A histidine, the catalytic hallmark of Fic enzymes, lay in a loop of the site on this target, a Fic/DOC family protein from Thalassolituus.

Target sequence: MAELIASPVGPTFDSEHLCSIHNRLFGDVYPWAGQFRCTEISKGGMLFLPYAAIHRMICDVFSELHAEGLLQGLSKEAFAYRAAYYLGRINMIHPFREGNGRTQRILIDQLAELSGYAFEWSAVSGEQMAIACIAARQRLPDFSRHERLLALHTVDLP

Starting minibinder, 65 residues: DILEELASLLGVSEDELIELFAKGKAKKVVKEKAKSMPPGERERLIKTMYDALYIGWDDDPDEFE

Every structure and binding outcome here was predicted by computer, and none was measured. Each mutant carried swaps in the binder and was compared with the parent, the best design up to that point.

The first mutant, K to S at position 27 with I to R at position 55, was predicted to bind far more weakly. In the parent, K27 in helix 3 met target E127, while I55 in helix 4 nestled against target M46, C133, I134 and R137. The mutant could not be placed reliably. Arginine probably suited that greasy patch beside R137 poorly, though either swap could have contributed.

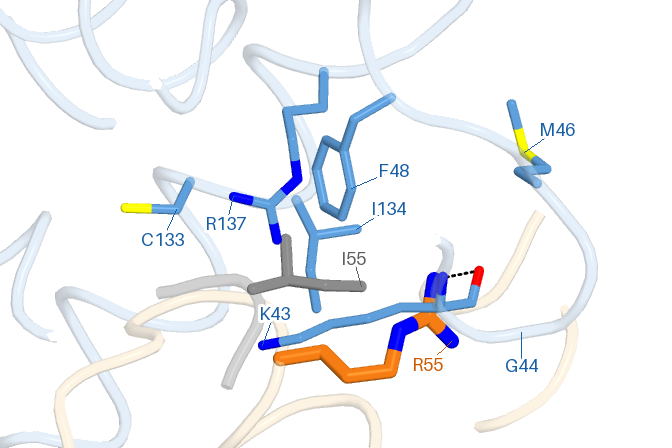
I to R at position 55 near target M46, C133, I134 and R137, with the old side chain gray, the new one orange and target residues blue. Here and below, any dashes link polar atoms that lie close in one sampled model; a bond that most other predictions lack is treated as absent in the text.

With A to R at position 22 and L to F at position 53, predicted affinity fell sharply. The backbone of A22, in helix 2, had hydrogen-bonded to target Q128, and L53 in helix 4 had leaned on target E127. No dependable complex emerged, so crowding by the larger side chains was only a possibility.

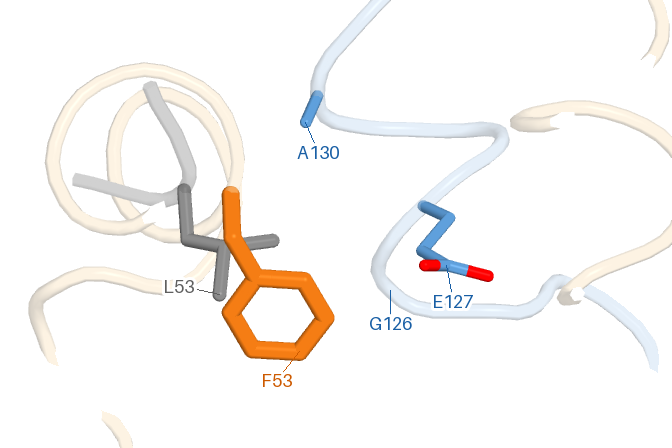
L to F at position 53 beside target G126, E127 and A130.

Swapping L to V at position 53 and Y to E at position 54 was expected to reduce affinity greatly. The binder's Y54 had rested against target K43, F48 and the hallmark H94, hydrogen-bonding to H94 and the R97 backbone. The new arrangement was uncertain, but glutamate plausibly could not replace the ring and brought negative charge near target E98.

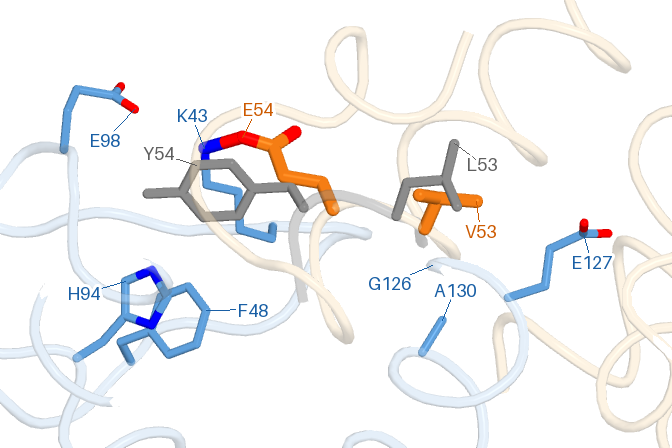
Y to E at position 54 and L to V at position 53, with target K43, F48, H94 and E127.

I to F at position 55, alone, left predicted affinity about the same, and the parent was retained. The ring kept target M46, I134 and R137, gave up C133 and reached K43 and F48. Binder D51 gained a salt bridge to target K43, while binder G56 lost its hydrogen bond to target N91. Gains and losses seemed to cancel.

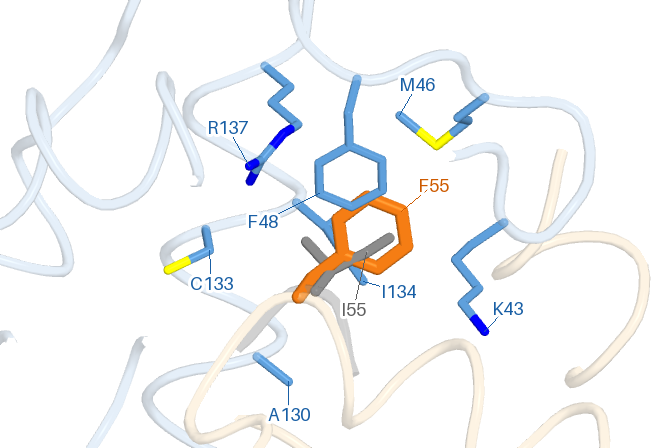
I to F at position 55 among target K43, M46, F48, I134 and R137.

K to H at position 25 plus A to K at position 26 gave a mutant predicted to bind much more weakly. Both helix 3 residues had held target E127 through backbone hydrogen bonds. Such bonds depend on local geometry, which the swaps may have disturbed, but no trustworthy structure was available to show it.

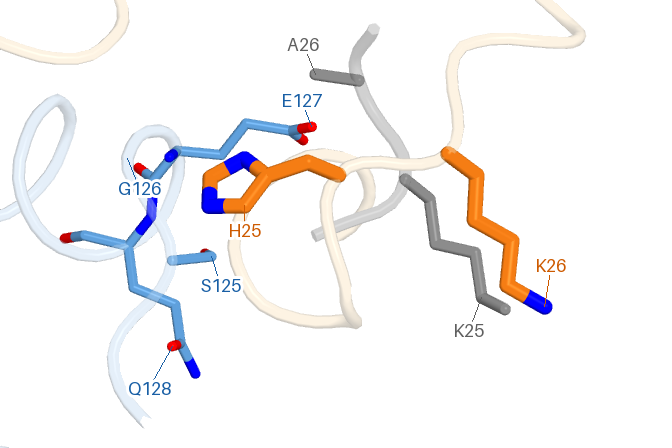
K to H at position 25 and A to K at position 26, overlaid on the parent's pose near target E127 and Q128.

Predicted affinity fell with I to V at position 18 and D to N at position 58. In helix 2, valine still touched target I131. In the loop after helix 4, D58 had hydrogen-bonded to the backbone of target G99, N100 and G101, the kind of stretch that cradles an anion. Neutral asparagine bonded to H94 and N100 but let go of G99 and G101, possibly explaining the drop.

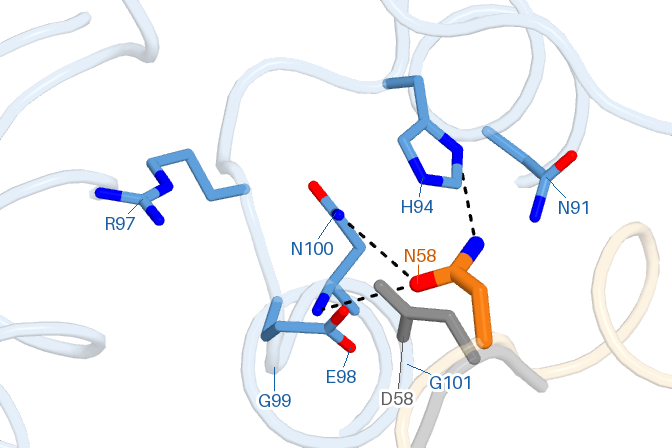
D to N at position 58 beside target H94, G99, N100 and G101.

Pairing I to L at position 18 with G to K at position 56 was expected to reduce affinity severely. I18 had contacted target I131, and G56, ending helix 4, had offered its backbone to target N91. The mutant found no convincing position, perhaps because lysine needed room that glycine did not.

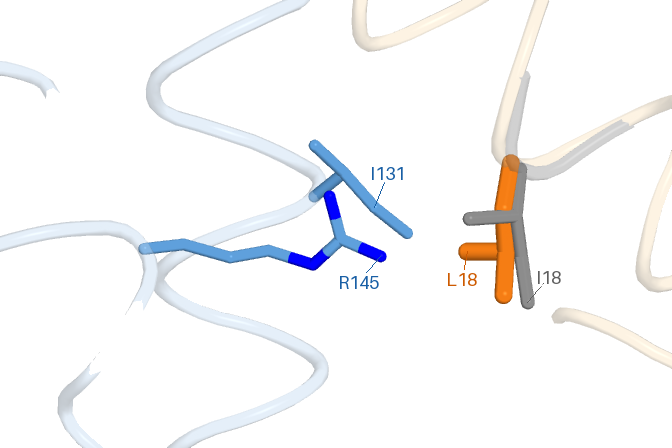
I to L at position 18, overlaid on the parent's pose near target I131 and R145.

For F to I at position 21 with D to E at position 59, predicted binding was far weaker. F21 in helix 2 had covered target E127, A130 and I131, and loop residue D59 had formed salt bridges with target R102 and R105. Losing the ring or lengthening the acid could have spoiled the fit, but the placement was too doubtful to tell.

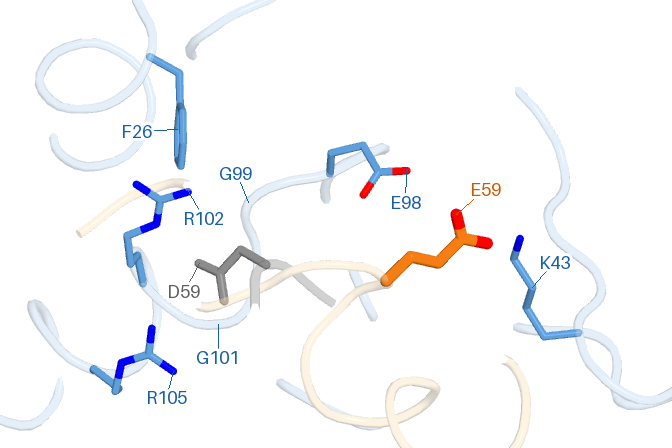
D to E at position 59, overlaid on the parent's pose near target G101, R102 and R105.

The mutant with W to A at position 57 and D to E at position 58 was predicted to bind more tightly and became the parent. W57 had lain against target G101, R105, W121 and M129, whereas alanine met only N100. E58 left the backbone cradle and merely grazed target G126. Meanwhile, binder Y54 picked up target E98, and binder I55 picked up target F48. Relieving the repulsion between the old aspartate and E98 may have helped, but with so much contact lost, the explanation remained incomplete.

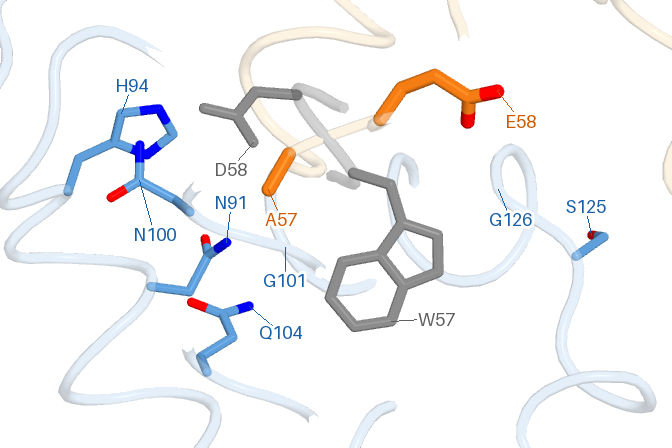
W to A at position 57 and D to E at position 58, with target H94, N100, G101 and G126.

A to D at position 22 and A to I at position 57 lowered predicted affinity steeply. D22 kept the backbone bond to target Q128 and added a salt bridge with R145, while I57 touched target N91 and G101 as well as N100. These added contacts did not explain the loss.

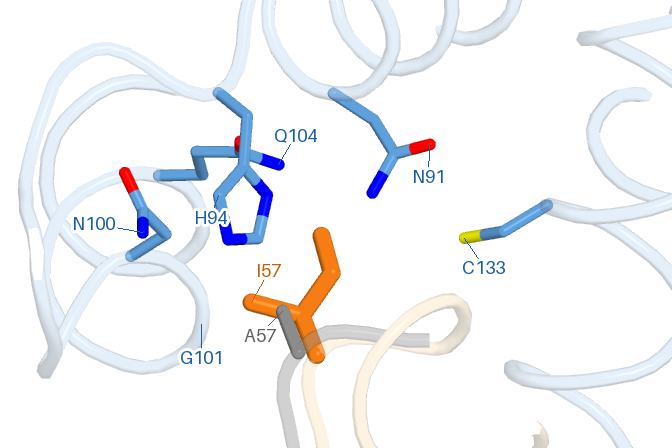
A to I at position 57 near target N91, N100 and G101.

Combining I to Y at position 55 with A to W at position 57 was expected to weaken binding greatly. I55 had sat against target M46, F48, C133 and I134, and A57 against target N100. The complex was poorly defined. Since phenylalanine had been tolerated alongside W57, tyrosine's hydroxyl or tryptophan's new neighbour, binder E58, may have mattered.

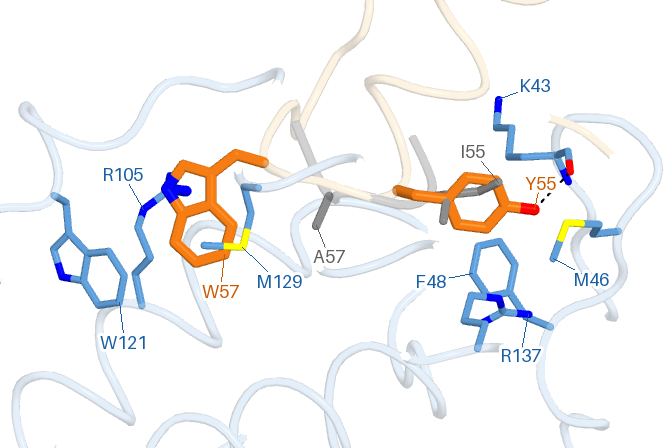
I to Y at position 55 and A to W at position 57, with target M46, F48, W121 and M129.

After L to H at position 3 and I to M at position 55, predicted affinity dropped a long way. L3 in helix 1 had pressed on target I131 and I134, adjoining the patch under binder I55. No reliable arrangement appeared; polar histidine or flexible methionine might have loosened this hydrophobic seam.

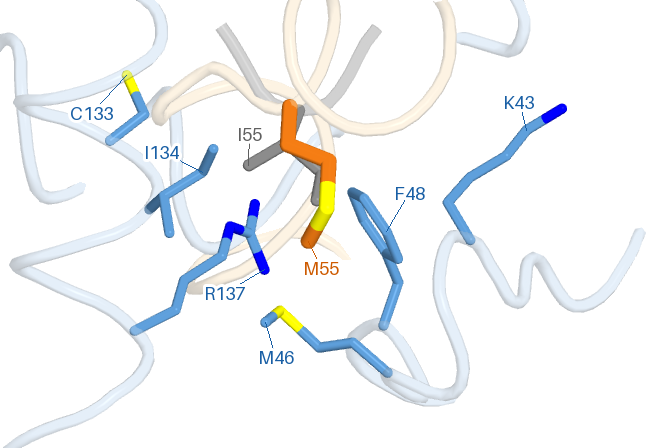
I to M at position 55, overlaid on the parent's pose near target M46, F48, C133 and I134.

On its own, I to V at position 18 was expected to enhance affinity, and it was carried forward. Valine kept target I131, while binder Y54 gained a backbone hydrogen bond to target H94 and binder D60 a salt bridge to target R102. The smaller side chain perhaps let the binder settle differently. This also cast suspicion on asparagine in the earlier pairing, although the parent differed.

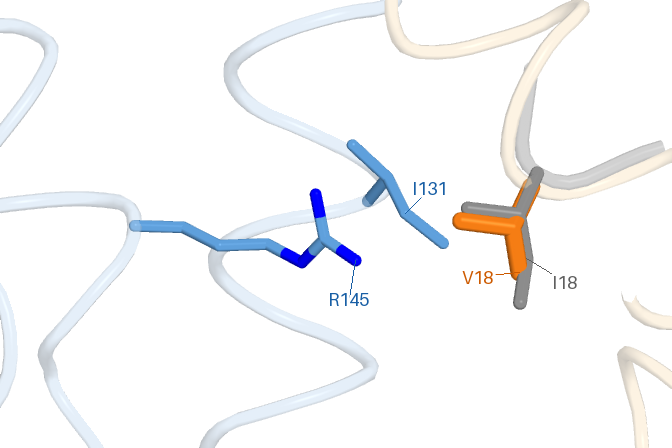
I to V at position 18 beside target I131 and R145.

I to V at position 2 with L to S at position 20 was predicted to bind much more weakly. I2 in helix 1 had spanned target G44 and I134, while L20 in helix 2 only skimmed target E127. The binding mode was unresolved. Valine may have fallen short, or serine may have destabilized its helix.

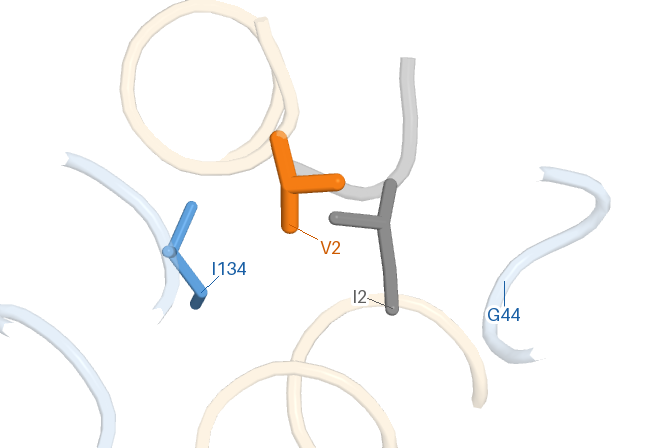
I to V at position 2 near target G44 and I134.

With D to M at position 1 and L to M at position 20, predicted affinity rose, making this the parent. Like their predecessors, the terminal M1 only brushed target G44 and Q138, and M20 target E127. Binder I55 regained its backbone bond to target N91, but the methionines' own contacts offered no explanation.

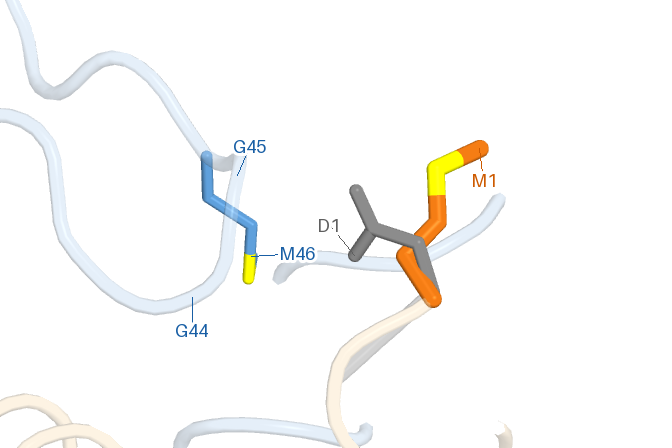
D to M at position 1 near target G44, G45 and M46.

Swapping E to Q at position 58 and D to E at position 59 was expected to reduce affinity sharply. Q58 settled against target G126. E59 kept the salt bridge to target R105 but lost the one to R102, and binder I55 lost its bond to target N91. Both mutants carrying E59 fared badly, suggesting that length mattered here, though neither isolated it.

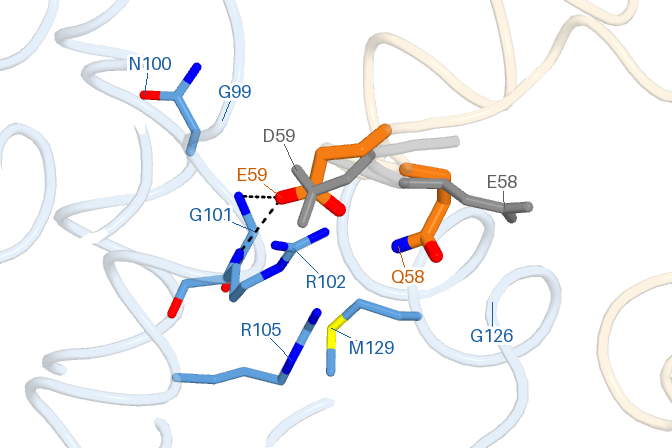
E to Q at position 58 and D to E at position 59, with target R102, R105 and G126.

I to F at position 55 together with G to Y at position 56 made predicted binding far weaker. I55 had engaged target F48, C133 and I134, and G56 had lain just within reach of target N91, M129, A130 and C133. The mutant had no clear placement. Phenylalanine had been neutral in an earlier parent, so crowding by tyrosine seemed the likelier cause.

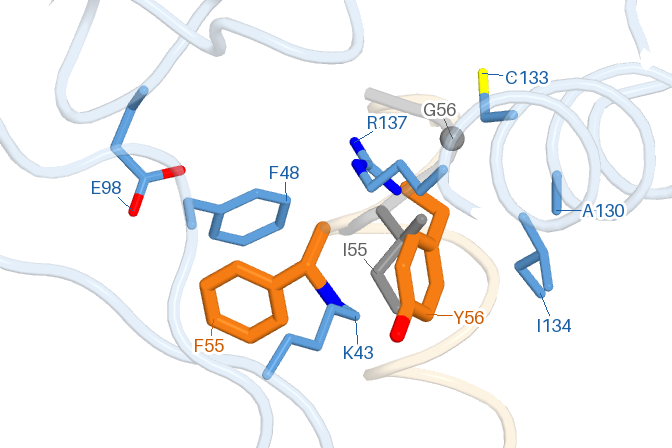
I to F at position 55 and G to Y at position 56, with target F48, A130, C133 and I134.

Under the single swap of I to T at position 55, predicted affinity plunged. No credible complex replaced isoleucine's packing against target F48, C133 and I134. Threonine is similarly branched but smaller and polar, suggesting that this patch needed hydrophobic bulk.

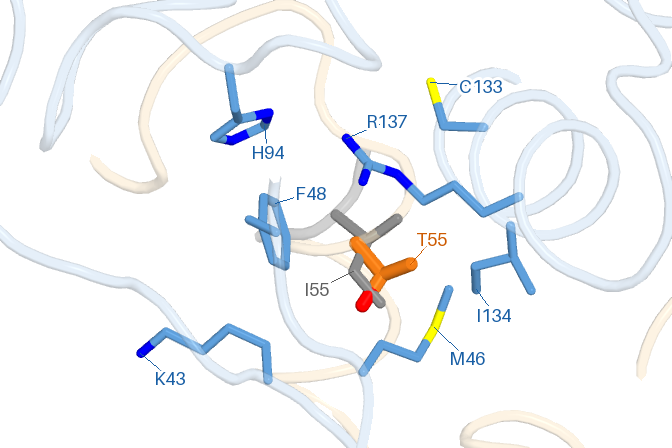
I to T at position 55, overlaid on the parent's pose near target F48, C133 and I134.

The best design carried M1, V18, M20, A57 and E58, and was predicted to bind far more tightly than the start.

Final sequence: MILEELASLLGVSEDELVEMFAKGKAKKVVKEKAKSMPPGERERLIKTMYDALYIGAEDDPDEFE

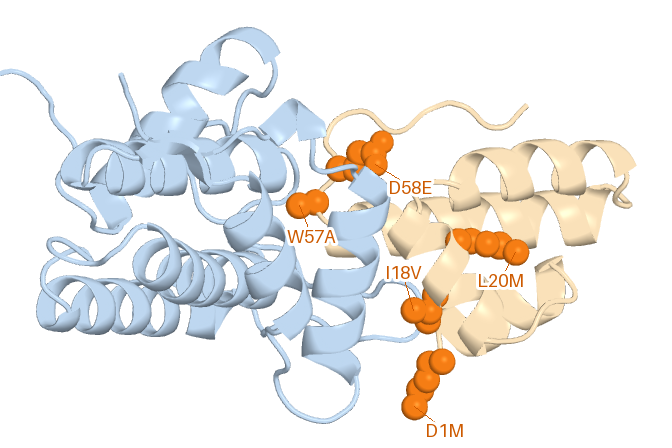
The whole final complex, with the target pale blue, the binder pale orange and side chains that differ from the start as orange spheres.

Overall, the predictions favored a binder with an aromatic Y54 against target F48 and H94, and a sizeable nonpolar residue, isoleucine or phenylalanine, at position 55. Hydrophobic I2, L3, V18 and F21 covered the target's I131 and I134, while the binder backbone at positions 22 and 25 to 27 held target Q128 and E127. Short acids, D59 and D60, suited the target's R102 and R105 region. The predictions disfavored a small polar residue at position 55. Less certainly, because the evidence came from paired swaps, they favored small residues at 56 and 57 and argued against charge at 54 or 55 and a longer acid at 59.